Designing a nanobody against the Blautia protease Prp

This site on Prp, a ribosomal processing cysteine protease from Blautia, poses a mixed chemical problem. Greasy side chains sit among charged groups and exposed backbone, so a binder must cover the nonpolar surface without leaving polar atoms buried and unpaired. All structures and outcomes here come from computational prediction, judged at the interface, and none is measured.

Target sequence: MTSITLQPDKIVFDGHAGKPEVCHGLSAISQMAAGYLAEKKDSRLNIQSGHLEISDLPGDFWGTDLGQAMVMALCDIADQYPEYVKIRR

Starting nanobody: EVQLVESGGGLVQAGESLRLSCAASGSISEFRMVGWYRQPPGKQREGVAAIVLGTIISYAESVKGRFAISKANAKNTVYLQMNSLRPEDTAVYYCKVLKGRTAYWGQGTQVTVSS

Predicted complex (target, then binder):
Amino acid sequence: MTSITLQPDKIVFDGHAGKPEVCHGLSAISQMAAGYLAEKKDSRLNIQSGHLEISDLPGDFWGTDLGQAMVMALCDIADQYPEYVKIRR
Amino acid sequence: EVQLVESGGGLVQAGESLRLSCAASGSISEFRMVGWYRQPPGKQREGVAAIVLGTIISYAESVKGRFAISKANAKNTVYLQMNSLRPEDTAVYYCKVLKGRTAYWGQGTQVTVSS
């Protein structure tokens, strides 16, 4: 199971989903967000095996198109695969 | 289908306050996001404040400390308290919600701040 923590200042992906198509979908979403935020130098990344943390998010992040697209995609995956993905806030 | 109706806009002097309301036709507790956006004259629409997944609150840097977003689930209404208004806050203000994969927008309410 992947646990996804969404907070005003950070995003944490922790654990492996245990289903390849879910893992690939989460990885695509998380790497897209991480790459964009690292490019802007507004956020810090902590990457370890089975753990990705994006911290120091911009204050307006969750109101941006990227933040909302990410919330939509993550919620859709969690709704479709509740045994593999859990969103915490 | 979600219908959103903004109210509370108007003409005010710099330094005054306004409270915007957004009444939703559905249960706002079920929305993935509720928020406020604004479009200043001649500019692109920009984010102002949002509540994501009921608990995550986000503000544009230009409004932090002056504006406060809140919601009343029992009234299906989202609010924007706007204090210490500046001429630069002049814009059409829009309510936005996300239900599932669909974004819904209100028609907007004009806020004009004169110096």

Numbering runs sequentially along each chain, not by an antibody scheme. Each trial makes substitutions in the binder and is compared with the running best, initially the starting nanobody.

What do R32Y and V52H do together? Binder Arg32, in CDR1, rests on target Cys75 and forms salt bridges with Asp76 and Asp79, while Val52, in CDR2, contacts target Trp62 and Val71. The pair is predicted to diminish binding sharply, and no reliable pose emerges. Lost charge or a polar ring crowding a greasy patch could be responsible.

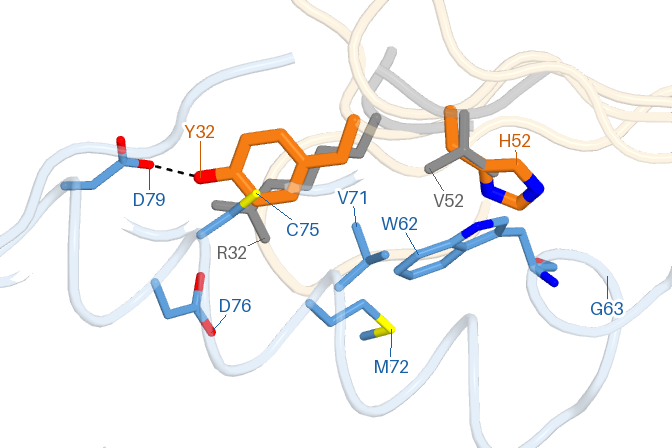
R32Y and V52H near target Trp62, Val71, Cys75 and Asp76, with old side chains gray, new ones orange and target residues blue. Only one of the repeated predictions is pictured each time, with dashes for its possible hydrogen bonds; the text goes by what most predictions agree on, which may be fewer bonds.

How do S58H and R101Y fare? Binder Ser58, in CDR2, hydrogen-bonds to the backbone of target Gly59 and Asp60 and lies against Trp62. In CDR3, Arg101 forms a salt bridge with target Asp76. These substitutions are predicted to diminish binding greatly, leaving the complex uncertain. Histidine may not fit where serine nestles against the target loop, though either change could contribute.

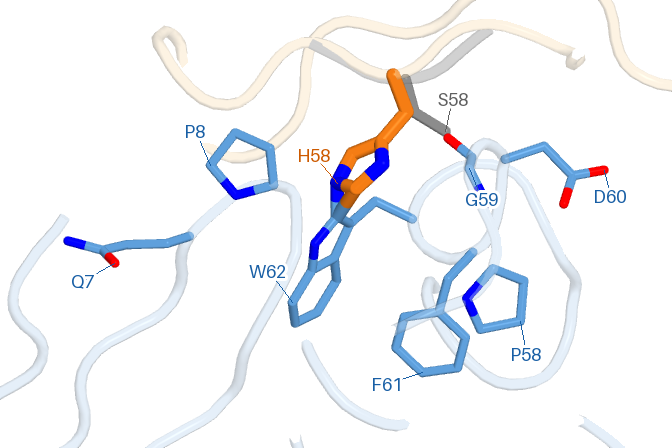
S58H beside target Gly59, Asp60 and Trp62.

What about R32G with L53I? Arg32 reaches the target's two aspartates, and Leu53, in CDR2, touches target Val71, Cys75 and Arg89, with a backbone hydrogen bond to the last. They are predicted to diminish binding steeply, with no dependable pose. Glycine removes a whole side chain and isoleucine branches closer to the backbone, so both may loosen the packing around target Cys75.

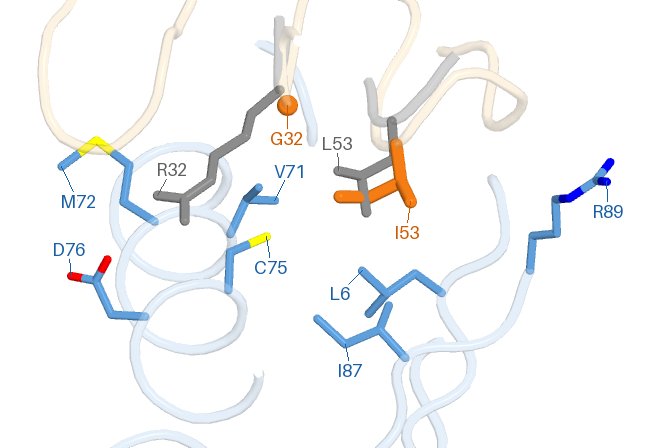
R32G and L53I near target Val71, Cys75 and Arg89.

What happens with R32F and T55V? Arg32 has its salt bridges, whereas Thr55, in CDR2, only grazes target Arg89. This trial is also predicted to diminish binding severely and yields no trustworthy placement. An uncharged ring may be a poor neighbor for the target's aspartates.

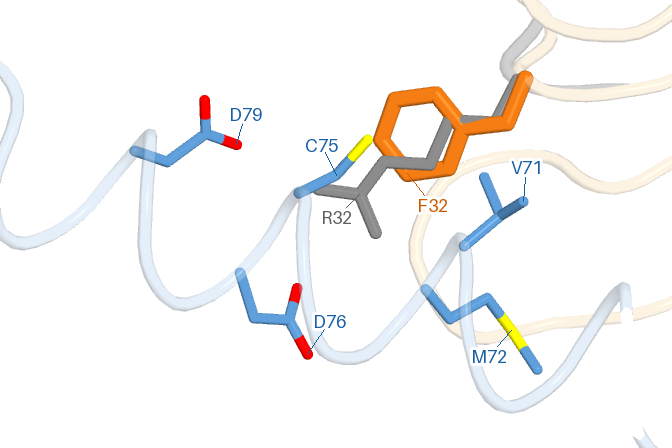
R32F beside target Cys75, Asp76 and Asp79.

And if those positions take R32H and T55E? Again Arg32 starts against the target's acidic helix and Thr55 at the fringe of target Arg89. The combination is predicted to diminish binding. His32 keeps the contact with target Cys75 but neither salt bridge, Glu55 leans on target Arg89, and binder Leu53 loses target Cys75. The added contact apparently cannot offset the losses.

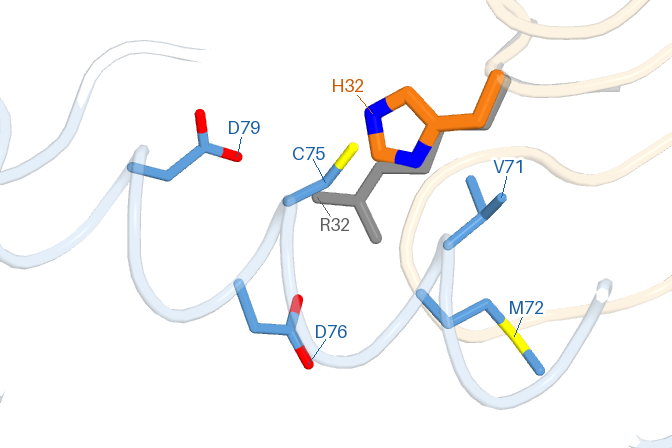
R32H beside target Cys75, Asp76 and Asp79.

What follows from L53E and Y59S? Leu53 covers target Val71 and Cys75, and Tyr59, in CDR2, makes backbone-to-backbone hydrogen bonds with target Gly59 and Asp60. Together they are predicted to diminish binding heavily, and the pose is unresolved. Placing a carboxylate on nonpolar surface is a plausible cost.

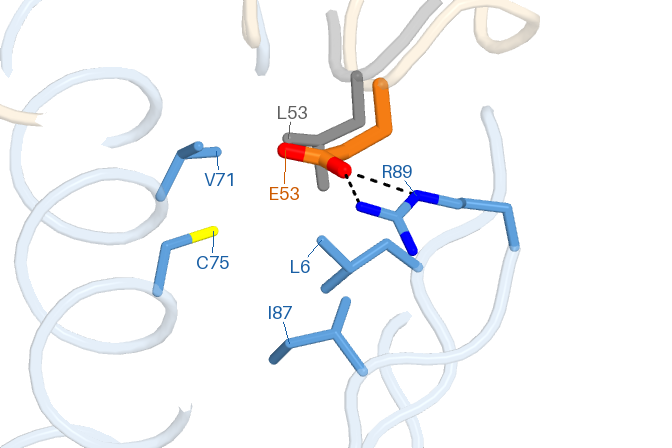
L53E near target Val71, Cys75 and Arg89.

How does R32K with Y59I compare? Arg32 holds both target aspartates, and Tyr59 pairs with the target's backbone. This pair is predicted to boost binding and becomes the running best. Lys32 still touches target Cys75 but forms no salt bridge, so those bridges appear dispensable. Ile59 keeps the bond to target Gly59, and binder Ser58 gains one to the backbone of target Gly63. CDR2 may sit more comfortably, but neither substitution can be credited alone.

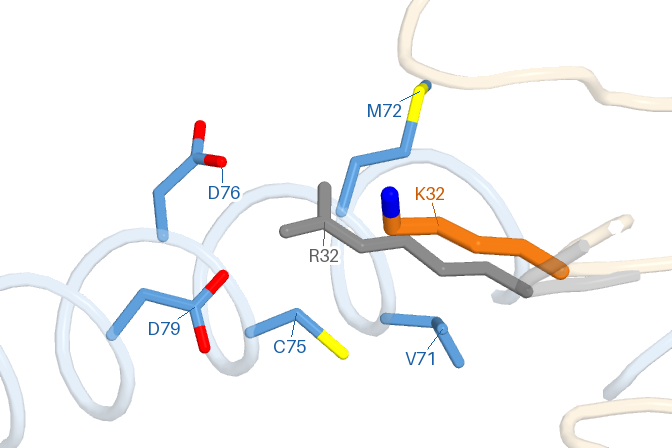
R32K beside target Cys75, Asp76 and Asp79.

What do T55Q and S58H do to this design? Thr55 brushes target Arg89, while Ser58 now bonds to the backbone of target Gly59, Asp60 and Gly63. They are predicted to diminish binding markedly, without a credible pose. This second setback involving His58 suggests that the pocket lacks room for a ring.

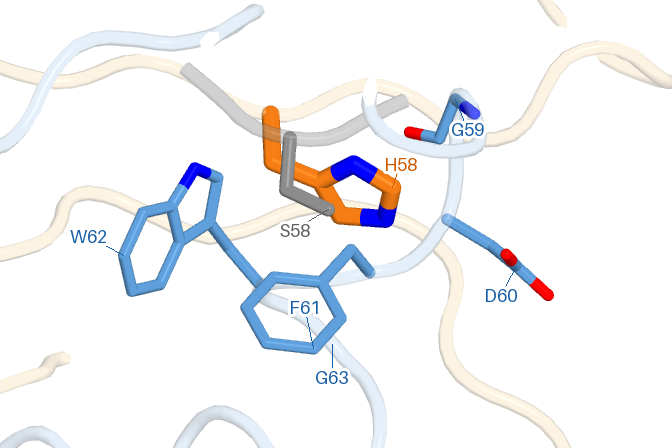
S58H beside target Asp60, Trp62 and Gly63.

What comes of V52L and T55I? Val52 sits on target Trp62 and Val71, and Thr55 hardly meets the target. The change is predicted to diminish binding sharply, and the binder finds no clear position. As with histidine earlier, leucine may overfill the space that valine occupies, although neither is tested alone.

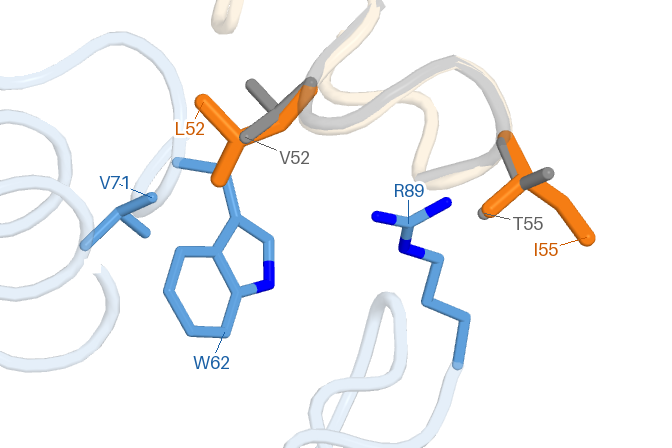
V52L and T55I near target Trp62, Val71 and Arg89.

How are L53F and S58F received? Leu53 lies across target Val71, Cys75 and Arg89, and Ser58 bonds to the target loop beside Trp62. The two rings are predicted to diminish binding greatly, with no convincing complex. Both add bulk, and Phe58 has no hydroxyl, so crowding and lost hydrogen bonds are likely causes.

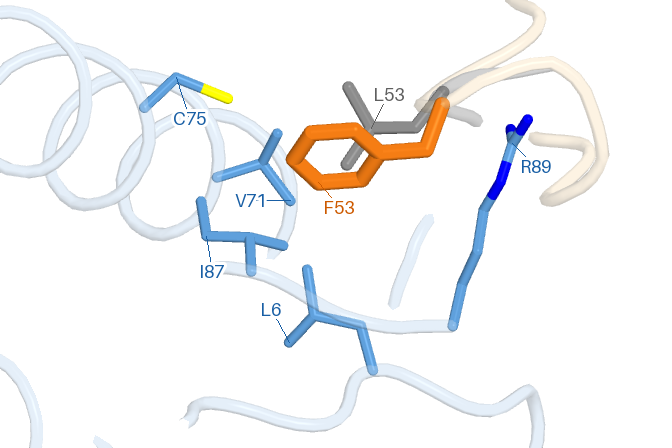
L53F near target Val71, Cys75 and Arg89.

What is the effect of G54D with R101H? Gly54, in CDR2, has no consistent target contact, and Arg101 forms its salt bridge with target Asp76. The pair is predicted to boost binding, so both join the running best. His101 hydrogen-bonds to target Asp76 and touches Met72, perhaps because a compact polar ring can serve both. Asp54 makes no lasting contact, so any contribution from it is unexplained.

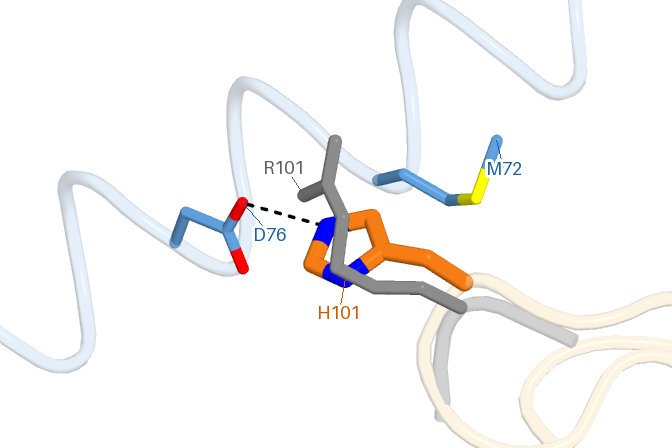
R101H beside target Met72 and Asp76.

Where do M33S and T55Y lead? Met33, in CDR1, rests on target Gln68, and Thr55 still skims target Arg89. These are predicted to boost binding and are carried forward. Ser33 hydrogen-bonds to target Gln68. Tyr55 lies against target Leu6 and Arg89 and bonds to the Leu6 backbone, while binder Ile56 gains target Gln7. This broader grip seems to outweigh some losses: binder Tyr37 gives up its bond to target Gln68, and Leu53 its Cys75 contact and Arg89 bond.

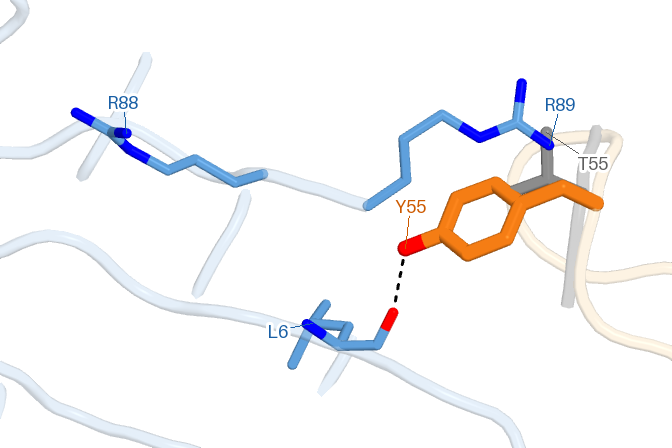
T55Y beside target Leu6, Arg88 and Arg89.

What about S33P and I56N? Ser33 bonds to target Gln68, and Ile56, in CDR2, spans target Leu6, Gln7, Pro8 and Trp62. This trial is predicted to diminish binding severely, and its pose is doubtful. Proline cannot replace the hydroxyl, and asparagine puts an amide on a largely nonpolar patch, so either may be costly.

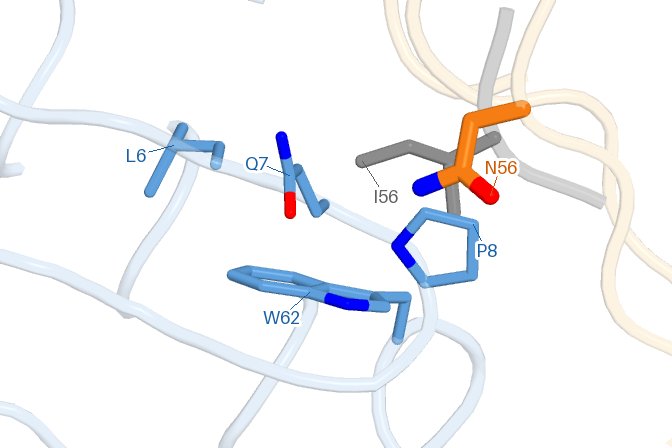
I56N overlaid on the earlier design's pose, near target Leu6, Pro8 and Trp62.

How do Y55G and H101Y play out? Tyr55 engages target Leu6 and Arg89, and His101 touches and bonds to target Asp76. They are predicted to diminish binding substantially. Tyr101 preserves both interactions, but Gly55 barely reaches target Arg89, which points to the missing Tyr55 ring as the likelier cause. Binder Leu53 regains its bond to target Arg89 and Tyr37 settles on target Gly63, evidently without compensating.

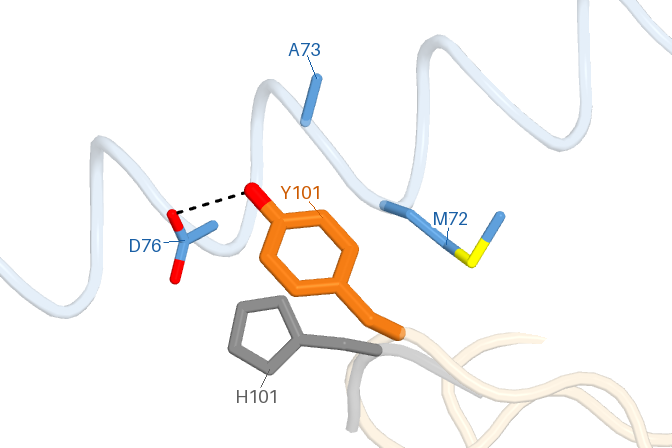
H101Y beside target Met72, Ala73 and Asp76.

What happens with S58G and L98G? Ser58 bonds to the backbone of target Asp60 and Gly63 and touches Trp62, while Leu98, in CDR3, covers target Gln68 and Met72. The two glycines are predicted to diminish binding by a wide margin. Each makes only glancing contact, and binder Tyr37 and Lys96 lose their bonds to target Gly63 and Gln68. Although binder Lys32 picks up target Met72, the missing side chains probably loosen the surrounding interface.

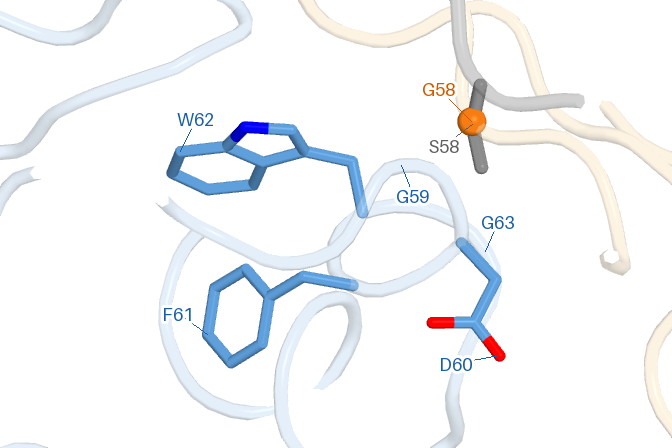
S58G beside target Gly59, Trp62 and Gly63.

What do S33D and I56L bring? Ser33 bonds to target Gln68, and Ile56 covers the patch from target Leu6 to Trp62. The pair is predicted to diminish binding. Leu56 keeps the same partners, but Asp33 has no stable contact, and binder Lys32 and Leu98 lose target Cys75 and Gln68, respectively. Binder His101 shifts its packing from target Asp76 to Met72. Aspartate is the likelier culprit, perhaps by unsettling its neighbors.

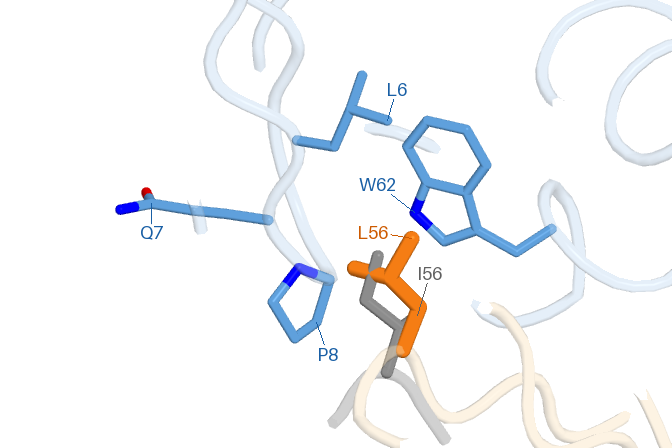
I56L near target Leu6, Gln7, Pro8 and Trp62.

The overall best design carries R32K, M33S, G54D, T55Y, Y59I and R101H. It is predicted to boost binding greatly over the start, with a confidently modelled interface.

Final nanobody: EVQLVESGGGLVQAGESLRLSCAASGSISEFKSVGWYRQPPGKQREGVAAIVLDYIISIAESVKGRFAISKANAKNTVYLQMNSLRPEDTAVYYCKVLKGHTAYWGQGTQVTVSS

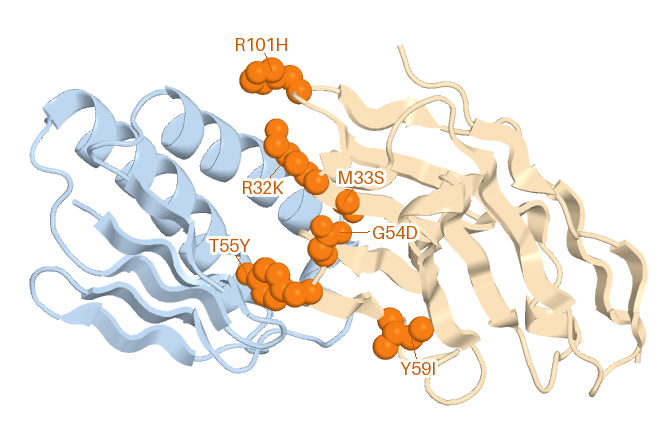
The whole final complex, with the target pale blue, the binder pale orange and side chains that differ from the start as orange spheres.

So what does this target want from a binder? Because substitutions come in pairs, single-position preferences remain inferences. The predictions favor a CDR2 with compact aliphatic side chains, Val52, Leu53 and Ile56, over target Val71, Trp62, Leu6 and Pro8. They also favor binder Tyr55 reaching target Leu6 and Arg89, a small hydroxyl at binder position 58 against the target loop, and Ile59 pairing with that loop's backbone.

Along the target's helical face, the favored binder residues are Lys32 on Cys75, Ser33 and Lys96 bonding to Gln68, Tyr37 bonding to Gly63, Leu98 covering Gln68 and Met72, and His101 bonding to Asp76. Salt bridges appear optional. The predictions argue against rings at binder positions 32 and 58, added bulk at 52 and 53, acids at 33 and 53, asparagine at 56, and glycine in place of a side chain that holds the target.